Q: The target is a DUF2147 domain-containing protein from Acetobacteraceae: MHALTADNFRRATFALFALAAADVSSASAQQEVANATPTAAPLDPGTLGGLWLSEKHDGVFSIRSCGDTICGALVGMQYDGPEIPRGKHGQSECGLTMLTDFRPGDDASGRWEGHILDPDSDKTYDAQIWSPRPNVMKLRGYVGIPLFGQTQTWTRYSGPIGAACKLPENP

The starting minibinder is: QRERSIFYEIFSEERVATIDALRRLGNSDDDDDDELAAAAHARDSRSGRPFFPPEQIRGILAYLRLVRRLRRQ

Here is the predicted structure of the unmutated complex.
């Protein structure tokens, strides 16, 4: 039984498996869904997916599929006291999506191209990410062209993440 | 409480300003010696290292000027 708008239907033809016999003098809303264009499959992050500890050990990012792109949220942070770090507009950094719109680059380098949000300035920058080996990810952030960039080395994270995204002292 | 952005070394205001200066220098035929010297002396306050060592600055400016020359056709 499909959820339908019930009533009083009409279905031109459709119901993939209904053979129609009915006097369907109405277009049932239930068949409009069957005519929708299929959504493209989500983009697979491959070896980039999962949890990554930033180079200075002050952040853990969760990289995952975000529809037809890859995104990353800050899910672990080093901070003192009870107050969750907040961005420029007062938004909690815990769970904040900061890596966005990553897609495989056009070349054979294995690098993915996308954006980084810096919540302290509310500015978005370009970035490349790639994994040269299973537990290592490189992140190169830049303004304009990659030549201006600087690369960080991130490592796979399998440790605990506390309430409010708080990381242990030595993650 | 965290004192600096996780990406501070990449996106500090001082580094971004230095990048902007280098882009301006690369898009001008007229070298501003004071601006070039300021870019060459700009340093990451945590490490004390230059954001862009002199050899990198020379390469960046050469690249930007080449690209600009090719585009002016």

What does the site look like?

A: The structures and the effects on binding are all computed predictions, not measurements. The site lies mostly on target strands, where a binder loop rests I6, F7, I10 and F11 against a largely hydrophobic surface that includes target F61, I116, Y125 and W154. Nearby, the binder's first and third helices meet a greasy target loop carrying V143, I145, L147 and F148. Binder R2, S5 and R15 add polar contacts.

Q: What does E9D do in the binder loop?

A: It is predicted to bind better. The glutamate only grazes target K56 and Q150, whereas the shorter aspartate sits against target Q152 and hydrogen-bonds to it, despite the like charge of target E55 nearby. Binder I10 gains contact with target Q150 and binder F11 with target V143, while binder Y63 loses target I145. The shorter side chain may let the loop settle more snugly. E9D is carried forward.

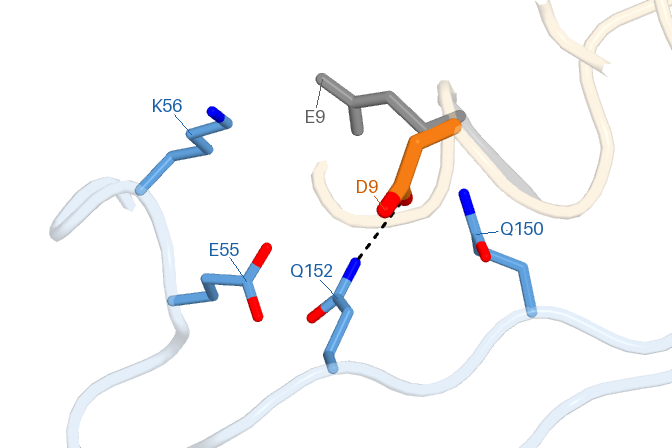
E9D beside target E55, K56, Q150 and Q152, with the old side chain gray, the new one orange and target residues blue. Here and below, any dashes link polar atoms that lie close in one sampled model; some don't hold up in repeat predictions, and the text doesn't count them.

Q: What about Q1W/D9Y on top of that?

A: This variant is predicted to bind far worse than the best design so far. Beforehand, binder Q1 has a backbone hydrogen bond with target D80, and binder D9 bonds to target Q152. With both aromatic rings added, the binder cannot be placed reliably. Crowding is plausible, but neither mutation can be blamed alone.

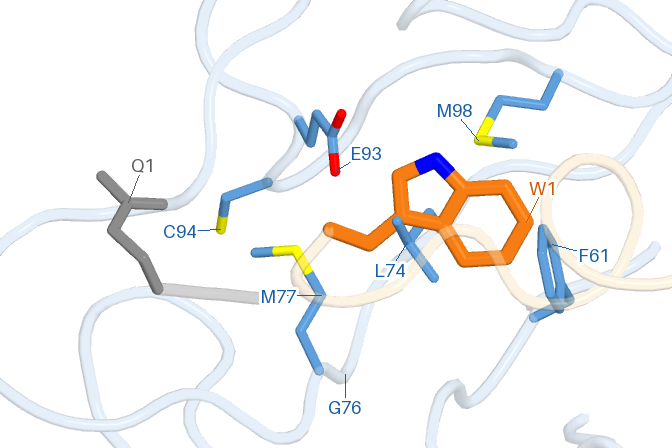
Q1W, with the variant laid onto the earlier design's pose, near target F61, L74, M77, E93 and M98.

Q: And R2V/D9I?

A: The pair is expected to hurt badly. It removes the charge behind binder R2's salt bridge to target E93, along with the carboxylate that bonds to target Q152. Valine and isoleucine side chains can make neither interaction, which may explain the result, though there is no trustworthy pose to confirm it.

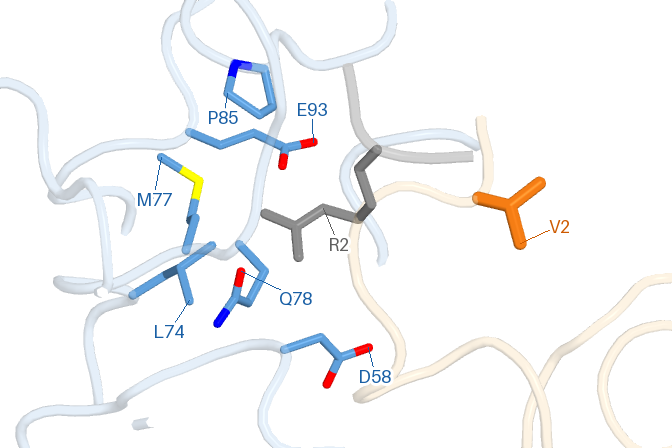
R2V, overlaid on the earlier design's pose, near target D58, L74, M77, Q78, P85 and E93.

Q: How does R23Q fare in the first helix?

A: Predicted binding is about the same. Both side chains lie against target F148, which suggests that this contact needs no positive charge. The binder keeps R23.

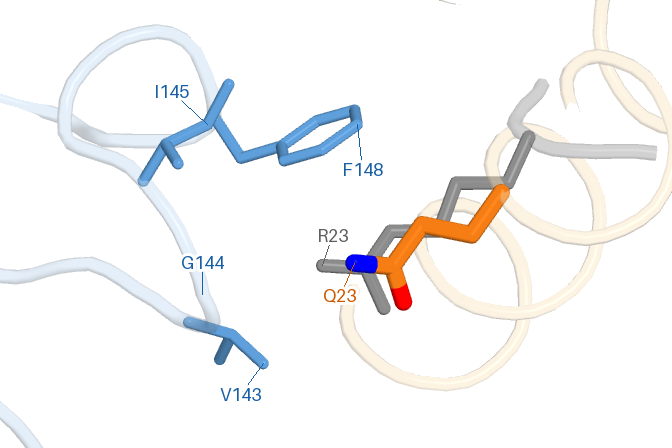
R23Q with target V143, G144, I145 and F148.

Q: What happens with R46D/V67R?

A: It is expected to make little difference. In a binder loop, R46 only skims target K56 and D58, while the new aspartate forms a salt bridge with that lysine. Binder position 67, in the third helix, has no lasting target contact either way. The new bridge may be worth little, or the two mutations may offset each other. Neither is kept.

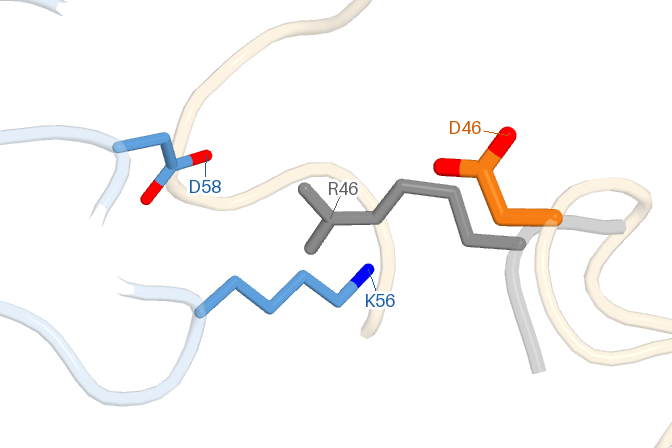
R46D beside target K56 and D58.

Q: What about D9E/I10L?

A: That variant is predicted to bind worse and is dropped. Binder position 9 trades its hydrogen bond to target Q152 for a salt bridge with target K56. The leucine retains isoleucine's contacts with target Q150 and Q152 but loses G141. Binder S5 and R15 gain hydrogen bonds, yet binder I6 loses a backbone hydrogen bond to target Q152, and binder F11 leaves target V143. The loop may fit the strands less well, through either mutation or both.

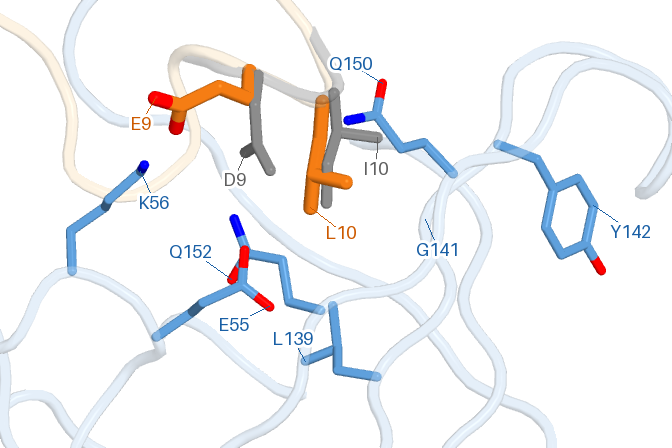
D9E/I10L among target E55, K56, G141, Q150 and Q152.

Q: What does R15M do in the first helix?

A: A large loss of binding is predicted. Binder R15 donates hydrogen bonds to the backbone of target F148 and G149, and with methionine no dependable binding pose emerges. Methionine is also long and flexible, but its side chain has no such donors. Since this is a lone mutation, it points to the arginine as an anchor, and R15 stays.

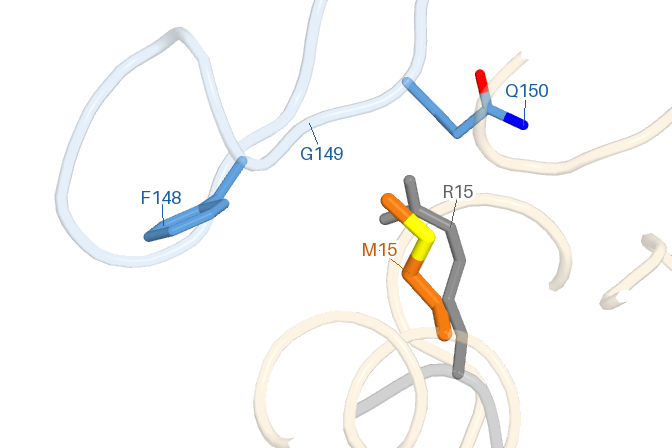
R15M next to target F148, G149 and Q150.

Q: And F7Y/I19M?

A: Together they are expected to hurt greatly. Binder F7 nestles among target F61, M98, I116, L139 and W154, and binder I19 leans on target V143 and F148. The variant's placement is too uncertain to give new contacts. Burying a tyrosine hydroxyl in that oily pocket is probably costly, although the methionine may contribute. Both are set aside.

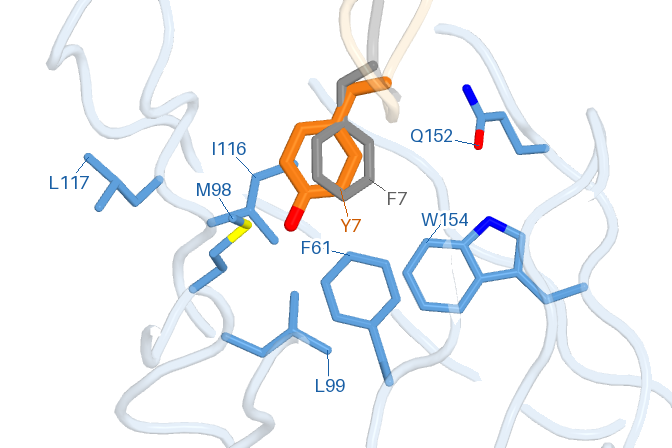
F7Y among target F61, M98, L99, I116, L117, Q152 and W154.

Q: How about L22Y in the first helix?

A: This one is predicted to bind better and becomes the best design so far. The local contact does not explain why, since leucine rests on target F148 and tyrosine only brushes it. Elsewhere, binder S5 gains contact and a backbone hydrogen bond with target D120. Binder R15 gains a hydrogen bond to target Q150 while losing the one to target F148, and binder F52 also leaves that phenylalanine. The benefit may come from a small shift in how the binder sits.

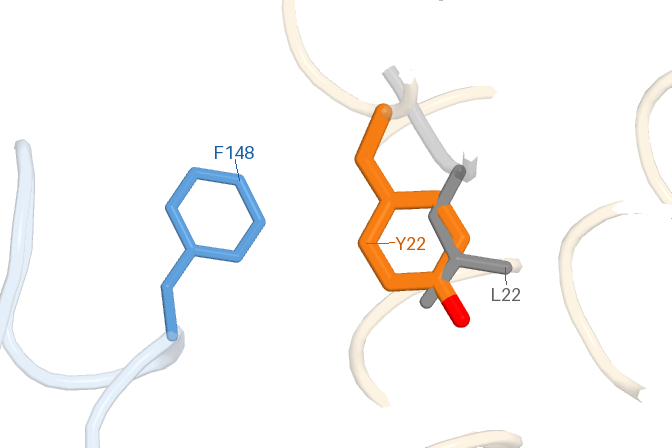
L22Y beside target F148.

Q: What comes of A39V/G59Q?

A: The pair is expected to help, and both mutations are carried forward. Binder position 39, in the second helix, makes no consistent target contact as either residue. Binder position 59, in the third, only skims target L147 before and after, and binder I10 loses target Q150. These contacts do not account for the gain. Replacing glycine often steadies a helix, but that is conjecture here, and neither mutation is tested alone.

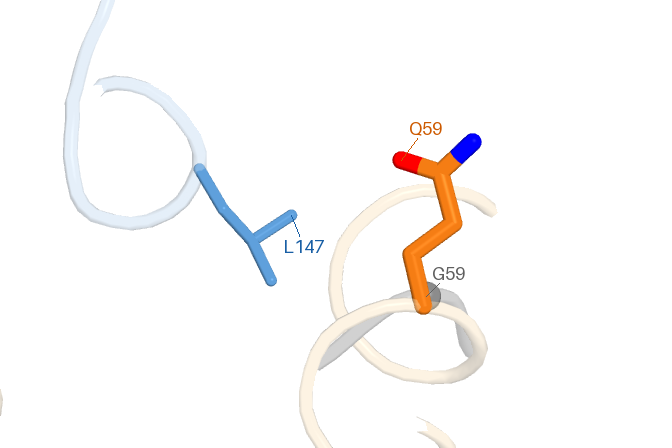
Binder G59Q near target L147.

Q: What about D33E in the second helix?

A: Predicted binding is essentially unchanged. Neither acid has a persistent contact with the target, and the charge is the same, so the binder retains D33.

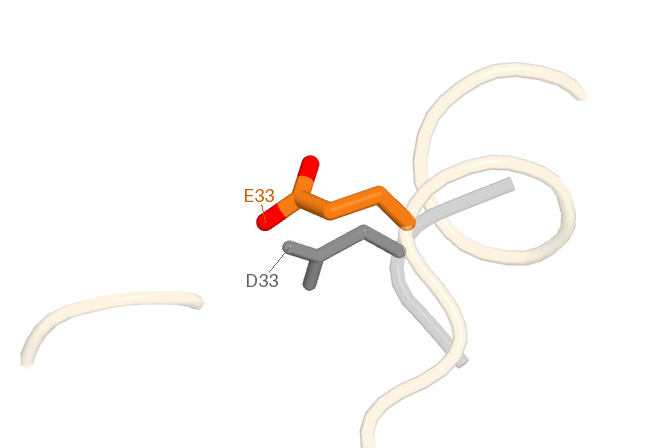
D33E, with no target residue close enough to be drawn.

Q: What does Y63W do in the third helix?

A: It is predicted to bind worse. In the best design so far, binder Y63 lies against target I145, L147 and F148, and tryptophan touches the same residues. The contacts alone give no reason, though the larger ring may fit this loop less comfortably.

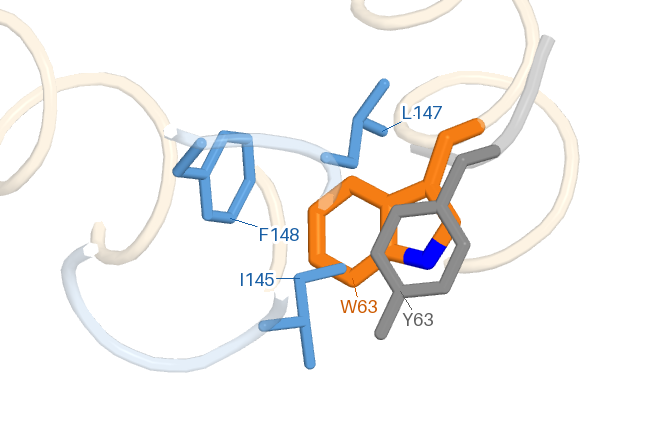
Y63W with target I145, L147 and F148.

Q: And Y63N?

A: Asparagine is also expected to hurt. It keeps target L147 but loses I145 and F148. Binder R15 also gives up target Q150 and regains the backbone of target F148. A small polar side chain probably covers this hydrophobic patch poorly. Alongside the tryptophan result, that suggests both coverage and shape matter, and binder Y63 stays.

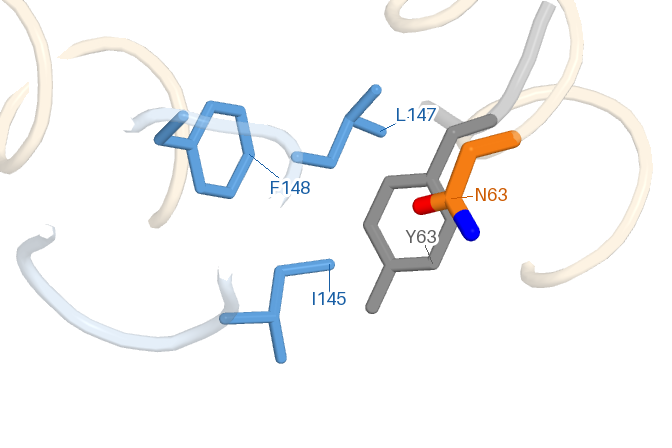
Y63N with target I145, L147 and F148.

Q: How does I19V compare with the best design so far?

A: It is predicted to bind about as well. Valine preserves isoleucine's contacts with target V143 and F148, and binder F52 returns to that phenylalanine. A slightly smaller branched side chain seems sufficient, but without a clear gain the binder keeps I19.

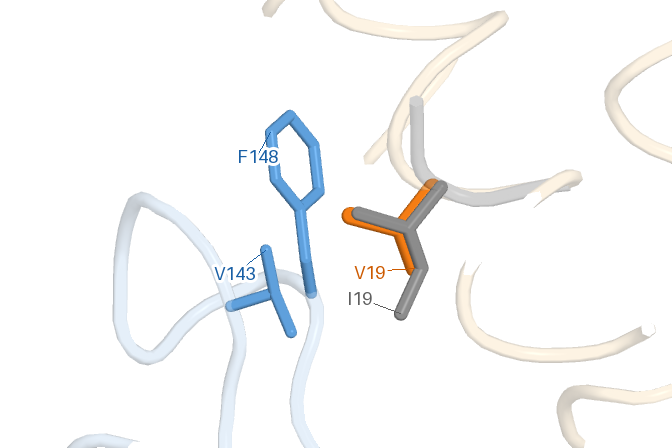
I19V beside target V143 and F148.

Q: What about D9E/Y63L?

A: This variant is predicted to bind far worse. By this stage binder D9 forms a salt bridge with target K56. Glutamate keeps that bridge and hydrogen-bonds to target Q152, but approaches the negative target E55. The leucine holds only target L147, losing I145 and F148. The binder loop also rearranges: its S5 exchanges target D118 and D120 for K56 and D58, its I6 loses target L74, and its R4 gains a salt bridge to target D120. Disturbing both parts of the interface may explain the large drop, though each mutation's share is unknown.

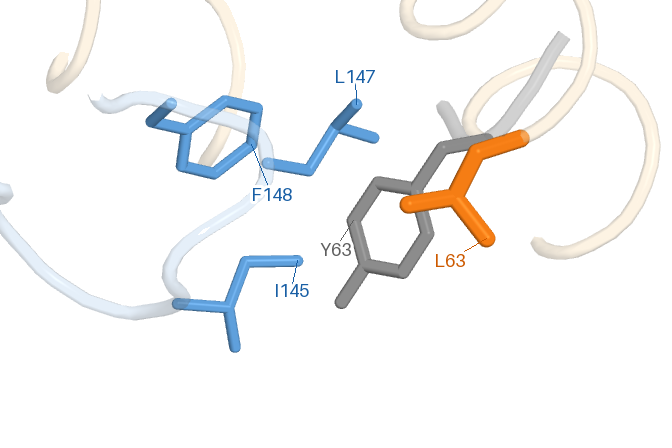
Y63L with target I145, L147 and F148.

Q: Which design comes out best overall?

A: The one carrying E9D/L22Y/A39V/G59Q, which is predicted to bind far better than the start and has a confidently modelled interface. Its sequence is: QRERSIFYDIFSEERVATIDAYRRLGNSDDDDDDELAAVAHARDSRSGRPFFPPEQIRQILAYLRLVRRLRRQ

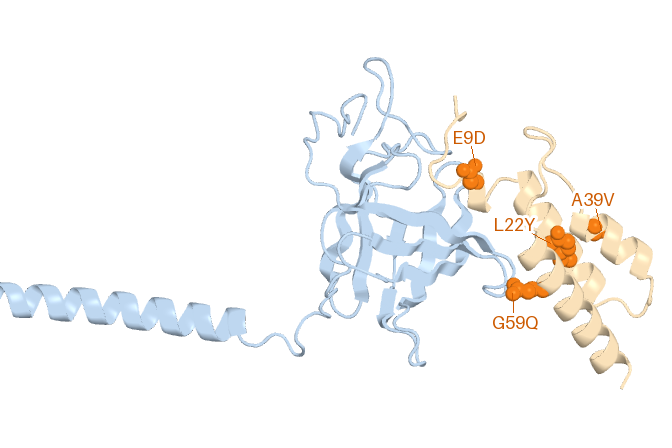
The whole final complex, with the target pale blue, the binder pale orange and the side chains changed by E9D/L22Y/A39V/G59Q as orange spheres.

Q: What does this target want from a binder?

A: The predictions favor a hydrophobic loop laid across the target's strands, with binder I6, I10 and F11 around F7, which fills the pocket by target F61 and W154. They also favor covering the target loop from V143 to F148 with binder I60, a branched hydrophobic residue at 19 and tyrosine at 63. At binder position 22, tyrosine is preferred to leucine and rests on target F148 in the final model, while position 23 accepts arginine or glutamine.

Among polar residues, they favor arginine at binder position 15, near target Q150, and aspartate over glutamate at 9, near target K56 and Q152. The final model also has binder S5 hydrogen-bonded to target D118, and binder Q56 to the backbone of target L147 and G149. Binder V39 and Q59 are favored as a pair, for unclear reasons.

The predictions argue against methionine at binder position 15 and against tryptophan or asparagine at 63. Tyrosine at 7, leucine at 10 or 63, and bulky or hydrophobic residues at 9 also look risky, though that evidence comes only from paired mutations.